Mutating a nanobody against the ribonuclease P protein

The starting design was a 119-residue nanobody lying against the protein component of ribonuclease P from Bacteroidota, with its framework sharing the interface with CDR2 and CDR3.

Target sequence: MVTPRKTFRKHERLTGRDAINALMKEGSAMNDRPLRVVGFLTPAPDGAPARVAFAIPKRHVRSAVDRNRIRRRMREAYRLEKDRWYQALNNAGTRCVWLFIWQSAEIPAYKGVHSKLVRLADRWLRTNLPKG

Starting nanobody: QVKLQESGGGLVQPGESLTLSCAVSVRGFSRYNLGWYRQAPGKQREMVASIGKSGFALYLDSVKGRFTVSRDNTKNTVKLQMNSLKPEDTAIYYCNAYLVEGDSSLDYWGQGTQVTVSS

Co-folded model of the target and the binder:
């Protein structure tokens, strides 16, 4: 079986202090240890239905090398699964912003990062997307 | 009973302005995030503006600078000021209020108000 190529482009990244501040004030949060997601629905109309950032706080993971490894694993899981989340957002007529936050000193295998991120994003969309 | 009632739609010429208003009969209005969506014939519904419980407003790029959303937590209203209207703004406009707590959500919609910008 050949896995389709997936990309993660610049316009899919959450950037800017104002957007981050809005997220922390307006966002709905969900936890699935060791991950937390904060997100909110937005009418941002660029080419991607979601903008995402990945945070690994120094207070949890001191090593920059380890923080970069965790970030790469989260980004890879996102890149591989995003298309079905994007379809759900498009069908609902909305977009979102997401911040995924790593909240553990442990550095799990890629499979563990992938499964937690996927479950958390799926749960967030199930709860937050408009039903009407 | 929660009720959202939009008003202020109508027929206008390009370049003119309209103010949409939505009265939201809900307890705890200040805790809700509010949004305006629109749907043109044959197109998917799209969010055009949102204003969060802390007052932070976001806009669809095609309306940014022309539309302004505001909320009045005393009167339980959300308004959409629509300036410099274009034919492509023609749609039914819907008010939306939602509140998410944990894994639960409340999600309410108005009936819609027609905005028509003549070509």
């Amino acid at each position: 079986m050949v896995t389709p190529r997936k990309t993660f482009r610049k316009h899919e990244r959450l950037t800017g202090r104002d957007a981050i501040n809005a997220l922390m004030k307006e966002g709905s949060a969900m936890n699935d240890r060791p991950l937390r997601v904060v997100g909110f629905l937005t009418p941002a109309p660029d080419g991607a239905p979601a903008r995402v950032a990945f945070a690994i706080p120094k207070r949890h993971v001191r090593s920059a090398v380890d923080r970069n490894r965790i970030r790469r694993r989260m980004r890879e899981a996102y890149r591989l699964e995003k298309d079905r989340w994007y379809q759900a957002l498009n069908n609902a007529g909305t977009r979102c912003v997401w911040l995924f936050i790593w909240q553990s000193a442990e550095i799990p295998a890629y499979k563990g990062v992938h499964s937690k991120l996927v479950r958390l994003a799926d749960r967030w969309l199930r709860t937050n997307l408009p039903k009407g | 009973q929660v009720k959202l009632q939009e008003s202020g739609g109508g027929l206008v010429q390009p370049g003119e302005s309209l103010t949409l208003s939505c009265a939201v009969s809900v307890r705890g209005f200040s805790r809700y995030n509010l949004g305006w969506y629109r749907q043109a014939p044959g197109k998917q519904r799209e969010m055009v503006a949102s204003i969060g419980k802390s007052g932070f407003a976001l806009y669809l790029d095609s309306v940014k600078g022309r539309f302004t959303v505001s909320r009045d937590n005393t009167k339980n209203t959300v308004k959409l000021q629509m300036n410099s209207l274009k034919p492509e703004d023609t749609a039914i406009y819907y008010c939306n209020a939602y509140l998410v707590e944990g894994d639960s959500s409340l999600d309410y919609w108005g009936q819609g108000t027609q905005v028509t910008v003549s070509s």

Numbering runs sequentially along each chain and follows no antibody scheme. CDR2 met the target's helical Ala22 and Glu26, along with Phe40 and Pro43. The nanobody's framework residues Met47 and Leu60 rested on the target between Thr42 and Pro45. CDR3 followed the target's C-terminal stretch from Arg123 to Lys131, and framework residues Arg45 and Trp109 reached its last residue, Gly132.

All structures and binding outcomes here are computational estimates, and none was measured. Each step added mutations to the parent sequence, meaning the best design up to that point.

The first step combined Phe56His in CDR2 with Tyr98Arg in CDR3. Phe56 had rested on the target's Ala22 and Glu26, while Tyr98 only grazed its Leu41. Predicted affinity increased, and both mutations were kept. His56 retained those contacts and added a hydrogen bond from its backbone to Glu26. Arg98 hydrogen-bonded to the target backbone at Thr127, Asn128 and Leu129 and lay against Asn128 and Pro130. A helix ends there, and arginine suits the exposed carbonyls at such an end. That probably explains the gain, although neither mutation was tested alone.

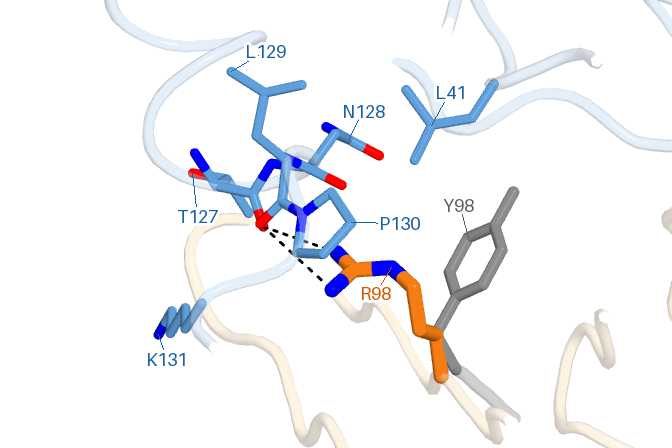
Tyr98Arg, with the old side chain gray, the new one orange, and target residues Leu41 and Thr127 to Lys131 blue. These views use one predicted model apiece and draw its polar contacts as dashes; the text counts only contacts that most of the models share.

Step two made Val100Asn and Ser104Asp in CDR3. Val100 had touched the target's Ser28 and Asn128, and Ser104 had brushed its Thr127. The pair was predicted to impair binding and was dropped. Asn100 kept only the Asn128 contact, while Asp104 remained peripheral. Poorer packing at position 100 is a plausible cause, though the added charge may also have mattered.

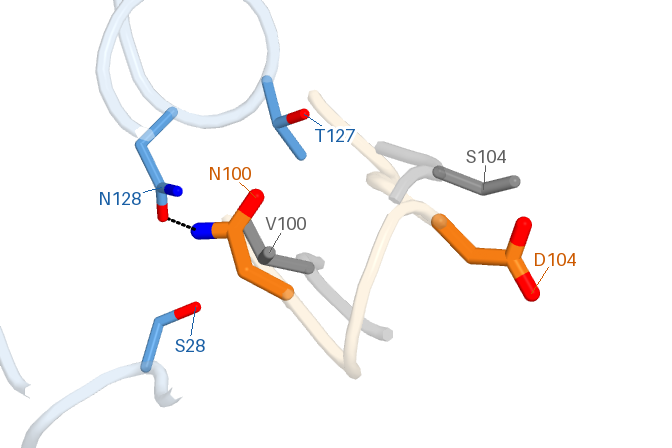
Val100Asn and Ser104Asp beside target Ser28, Thr127 and Asn128.

Next came Gly55His in CDR2, with Ser104Leu. Gly55 had bonded through its backbone to the target's Glu26, and Ser104 was just within reach of target Thr127. Predicted affinity was essentially unchanged, so the parent sequence stood. His55 preserved the hydrogen bond, which needs no particular side chain, and Leu104 found no lasting contact. Neither side chain appeared to contribute much.

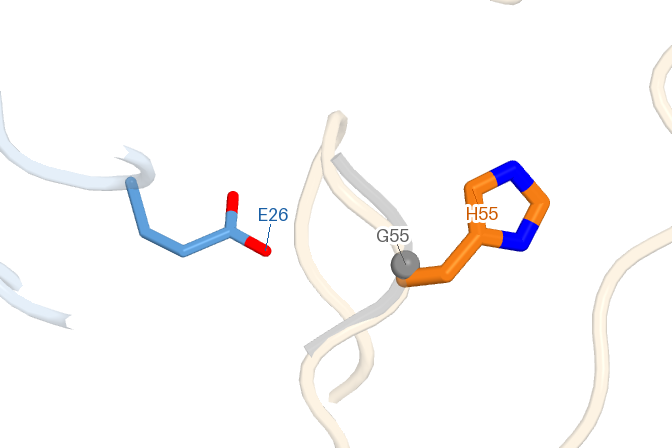
Gly55His beside target Glu26.

Step four paired Gly55Leu with Asp107His in CDR3. Gly55 still had its bond to target Glu26, and Asp107 had hydrogen-bonded to the target backbone at Lys131 and Gly132. The modelled interface deteriorated sharply, and neither mutation was retained. His107 bonded instead to the target's Thr127 backbone and leaned on Leu129 and Pro130. Leu55 scarcely reached Glu26, and the nanobody's Val100 lost its packing. Releasing the target's tail may have been costly, but CDR2 was disturbed too.

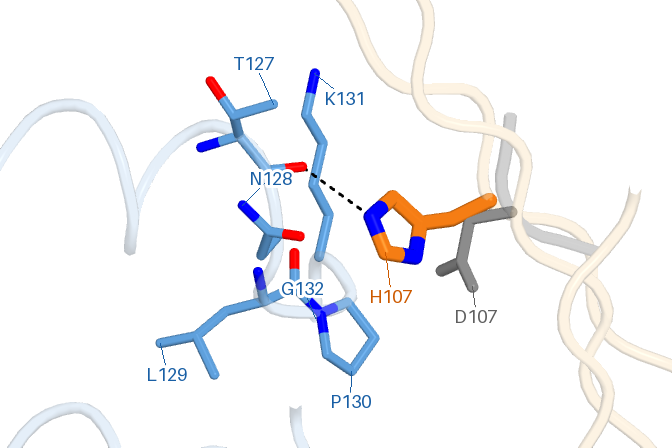
Asp107His against target residues Thr127 to Gly132.

Step five introduced Asn33Asp in CDR1 and His56Arg. Asn33 had skimmed the target's Glu26, while His56 contacted both that residue and Ala22. The result was a predicted gain, and both mutations entered the parent sequence. Asp33 had no persistent contact, and Arg56 lay against Glu26. Elsewhere the nanobody's Arg45 gained a bond to the target's Ala92 backbone, while its Lys53 lost its bonds to Glu26. Arginine beside glutamate should be electrostatically favorable, but this mixed exchange of contacts does not clearly explain the result.

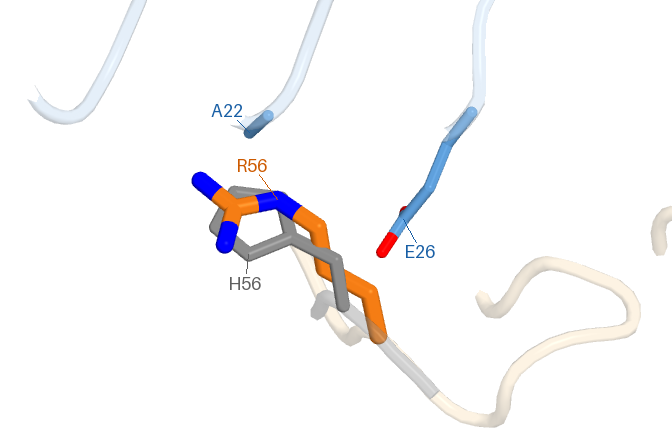
His56Arg with target Ala22 and Glu26.

Arg98Leu and Ser104Thr followed. In the new parent sequence, Arg98 bonded to the target's Asn128 backbone and rested on Pro130, while Ser104 hardly touched target Thr127. Predicted affinity was far lower, and the pair was discarded. The variant could not be placed reliably on the target. Leucine's side chain cannot donate hydrogen bonds, and position 104 had already tolerated a change, so losing arginine seems the likelier cause.

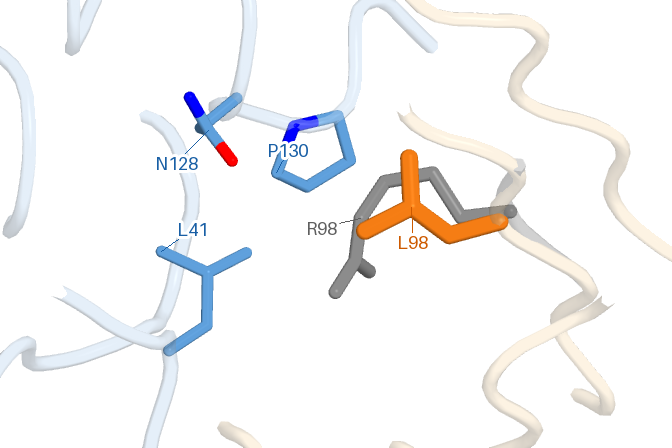
Arg98Leu, overlaid on the earlier design's pose, near target Leu41, Asn128 and Pro130.

Step seven joined Leu58Gly in CDR2 to Arg98Gln. Leu58 had sat on the target's Pro43, and Arg98 had engaged its Asn128 and Pro130. A large predicted loss left the parent sequence in place. No dependable binding arrangement emerged. Glutamine can donate hydrogen bonds but lacks arginine's reach and charge, and glycine removes a hydrophobic side chain entirely, so either could have been responsible.

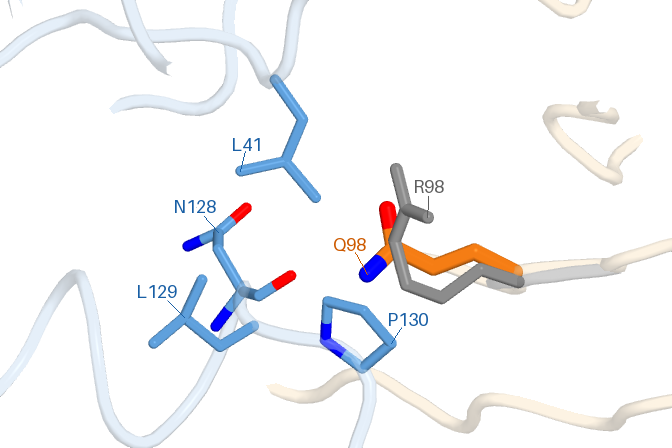
Arg98Gln, superimposed on the earlier design's pose, with target Leu41 and Asn128 to Pro130.

In step eight the mutations were Asp103Tyr and Ser104Gln. Asp103 had formed a salt bridge with the target's Arg123 and a backbone bond to its Thr127, which Ser104 brushed. Predicted affinity stayed about level, and the pair was not adopted. Tyr103 kept the backbone bond, lay against the target's Met30 and Arg123, and hydrogen-bonded to its Asn31 backbone. Gln104 remained marginal. The new contacts apparently compensated for the missing salt bridge.

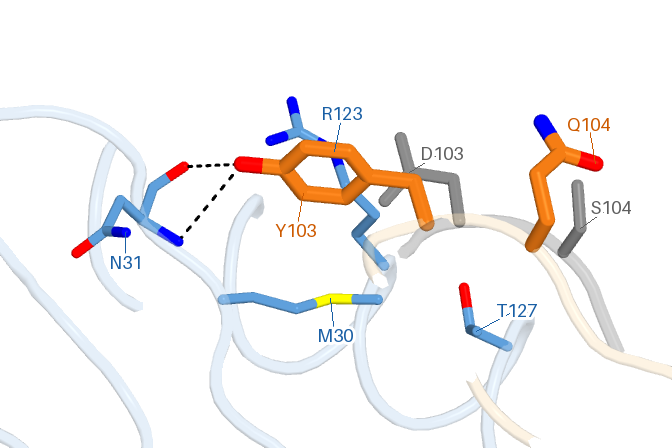
Asp103Tyr and Ser104Gln among target Met30, Asn31, Arg123 and Thr127.

Step nine brought Ser105His and Asp107Gln. Ser105 had nestled against the target's Thr127 and bonded to its backbone. Asp107 had touched target Pro130 and held the backbone of Lys131 and Gly132. Predicted affinity decreased steeply, and both were set aside. His105 kept its hydrogen bond and touched more of the target, but Gln107 and the nanobody's Trp109 both lost Gly132, and its Arg45 and Asp103 each lost a hydrogen bond. The larger side chains may have shifted a closely fitted tail.

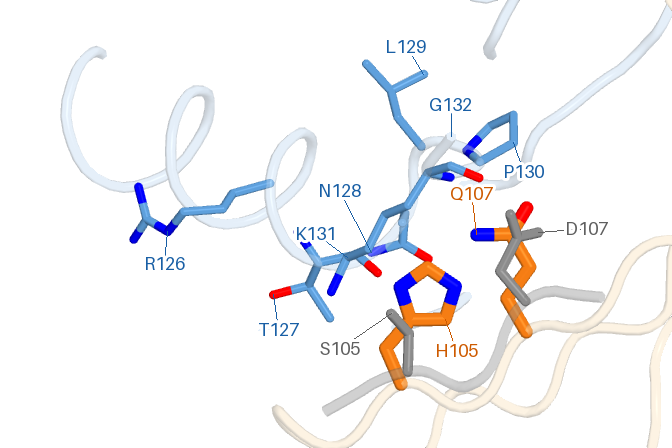
Ser105His and Asp107Gln along target residues Arg126 to Gly132.

Leu58Ser and Arg98Val then replaced the leucine on target Pro43 and the arginine at target Asn128 and Pro130. They were predicted to impair binding severely and went no further. The modelled placement was too uncertain to assign contacts. Serine offers a proline ring little nonpolar surface, and valine's side chain cannot bond to a carbonyl, so both sites plausibly suffered.

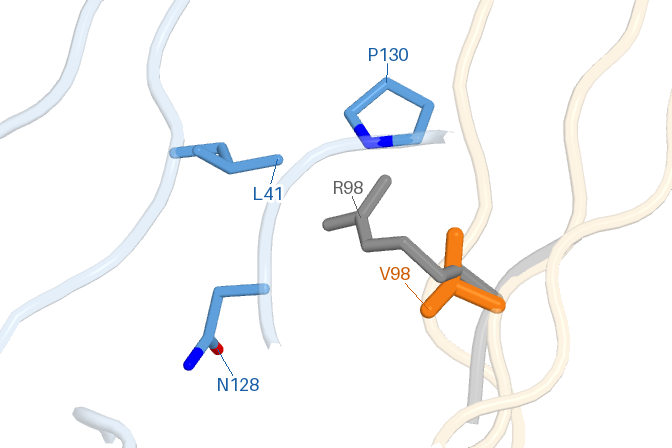
Arg98Val, laid over the earlier design's pose, beside target Leu41, Asn128 and Pro130.

Step eleven combined the reversion Arg98Tyr with Asp107Ser. Between them, the old residues had bonded to the target backbone at Asn128, Lys131 and Gly132, and both touched Pro130. Predicted affinity was much lower, so the parent sequence stayed. Tyr98 made only glancing contact with Asn128, Ser107 kept just the Lys131 bond, and the nanobody's Trp109 traded Gly132 for a bond to Lys131. A thinner network around the target's C-terminus is the likely explanation.

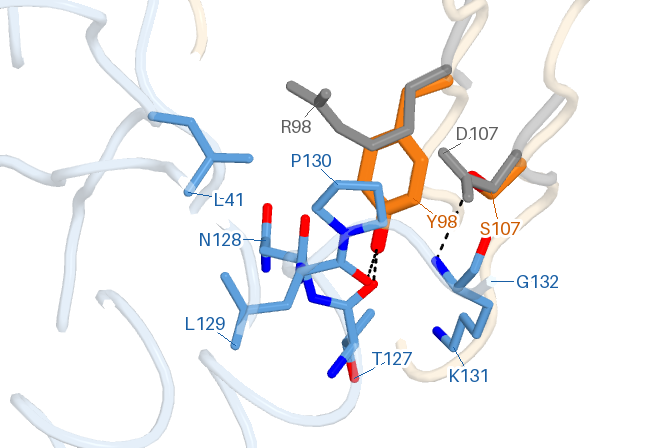
Arg98Tyr and Asp107Ser with target Leu41 and Thr127 to Gly132.

Step twelve restored two starting residues through Arg56Phe and Arg98Tyr. Arg56 had leaned on target Glu26, and Arg98 had held target Asn128 and Pro130. The predicted loss was large, and the reversions were rejected. No convincing orientation was found, although the starting design had carried both aromatics. This variant differed from it only by Asp33, which hints that the aspartate was not helpful by itself.

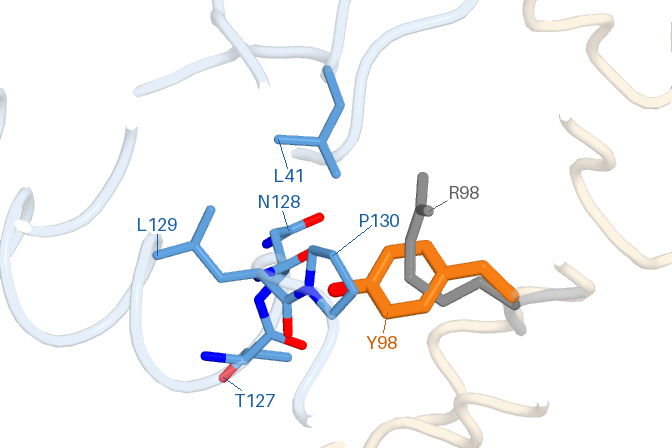
Arg98Tyr, placed on the earlier design's pose, near target Leu41 and Thr127 to Pro130.

Step thirteen exchanged aliphatic residues through Leu58Val and Val100Leu. Leu58 had contacted the target's Pro43, and Val100 its Asn128. Predicted affinity decreased, and the parent sequence was retained. Both replacements kept those partners, although the nanobody's Ser105 no longer pressed against target Thr127. The contacts explain little here, but side-chain size and branching may matter at these sites.

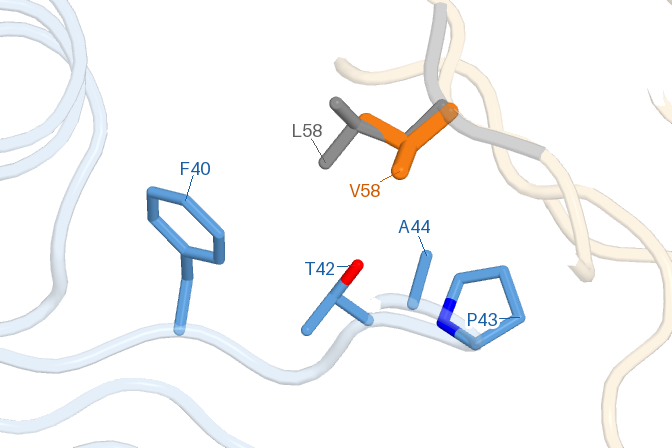
Leu58Val beside target Phe40, Thr42, Pro43 and Ala44.

Step fourteen made Ser104Thr and Ser105Tyr. Both serines had faced the target's Thr127, the first loosely and the second with a hydrogen bond to its backbone. The modelled interface deteriorated greatly, and the pair was dropped. Thr104 had no stable contact, while Tyr105 lay on target Thr127 and Lys131 without that bond. The nanobody's Asp103 lost its salt bridge and backbone bond. As with histidine earlier, a ring at position 105 may have displaced the neighboring loop.

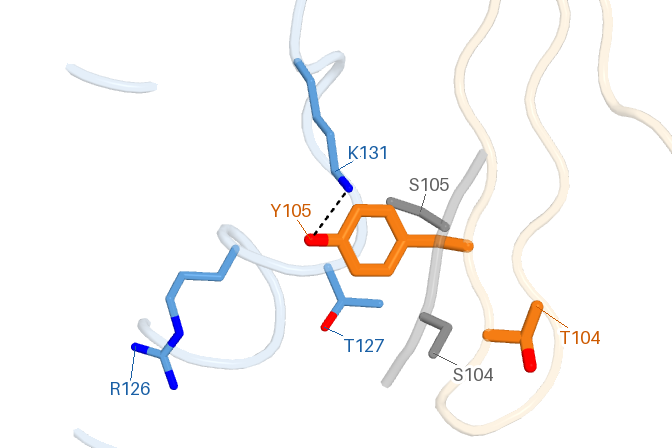
Ser105Tyr and Ser104Thr near target Arg126, Thr127 and Lys131.

Step fifteen paired Leu34Met in CDR1 with Gly52Phe in CDR2. Neither old residue had any consistent target contact. Predicted affinity was higher, and both mutations were carried forward. Met34 still had no steady partner, but Phe52 settled against the target's Glu26 and Phe40, and the nanobody's Leu58 picked up target Thr42. The ring probably filled vacant space beside an aromatic neighbor, though an indirect contribution from Met34 cannot be excluded.

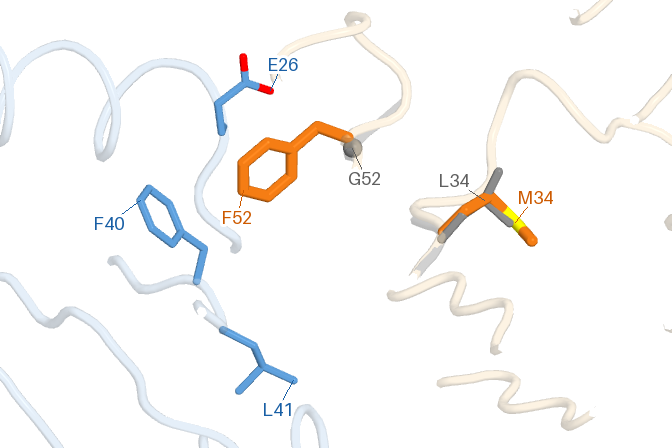
Gly52Phe and Leu34Met with target Glu26, Phe40 and Leu41.

Step sixteen introduced Phe52Val and Arg56Asn. Phe52 had covered the target's Glu26 and Phe40. Arg56 now touched target Ala22 and formed a salt bridge with Glu26, despite lying near the positive Lys25. The pair was predicted to impair binding and was not kept. Val52 hardly reached Glu26, and Asn56 offered it only a hydrogen bond. Shorter side chains presumably sacrificed both packing and charge pairing.

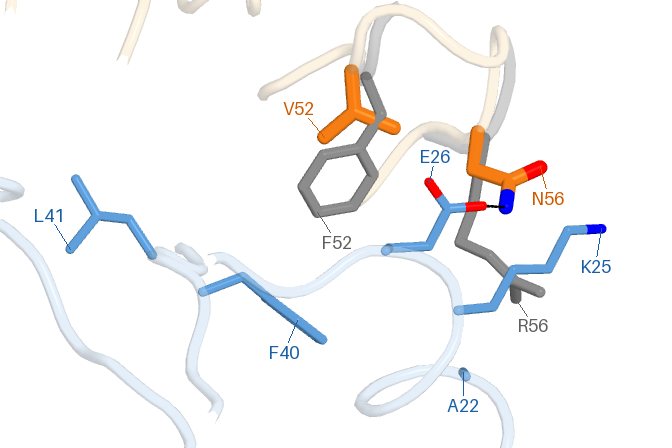
Arg56Asn and Phe52Val among target Ala22, Lys25, Glu26, Phe40 and Leu41.

The best design overall came from step fifteen and carried Asn33Asp, Leu34Met, Gly52Phe, Phe56Arg and Tyr98Arg. Its predicted affinity was far higher than the starting design's, and its interface was modelled with confidence.

Final nanobody: QVKLQESGGGLVQPGESLTLSCAVSVRGFSRYDMGWYRQAPGKQREMVASIFKSGRALYLDSVKGRFTVSRDNTKNTVKLQMNSLKPEDTAIYYCNARLVEGDSSLDYWGQGTQVTVSS

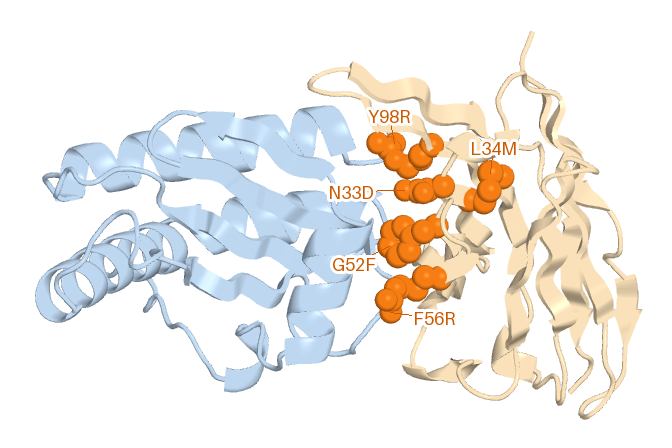
The whole final complex, with the target pale blue, the nanobody pale orange, and side chains that differ from the start as orange spheres.

Taken together, the predictions favored a binder that satisfies the exposed backbone at this target's C-terminus. That meant arginine at nanobody position 98 for the helix end, a small hydrogen-bonding serine at 105, and aspartate at 107, with framework Arg45 and Trp109 alongside. Every pair that removed Arg98, replaced Asp107 or put a ring at 105 gave a large predicted loss, although paired mutations leave individual effects uncertain.

Around the target's Glu26, Phe40 and Pro43, the predictions favored an aromatic ring at nanobody position 52, arginine at 56 and leucine at 58, and disfavored variants that shortened them. Valine was preferred at 100, position 103 accepted either a salt bridge or aromatic packing, and 104 offered little contact. Bulk appeared useful where it filled empty space near CDR2, and best avoided where it disturbed hydrogen bonds along the target's tail.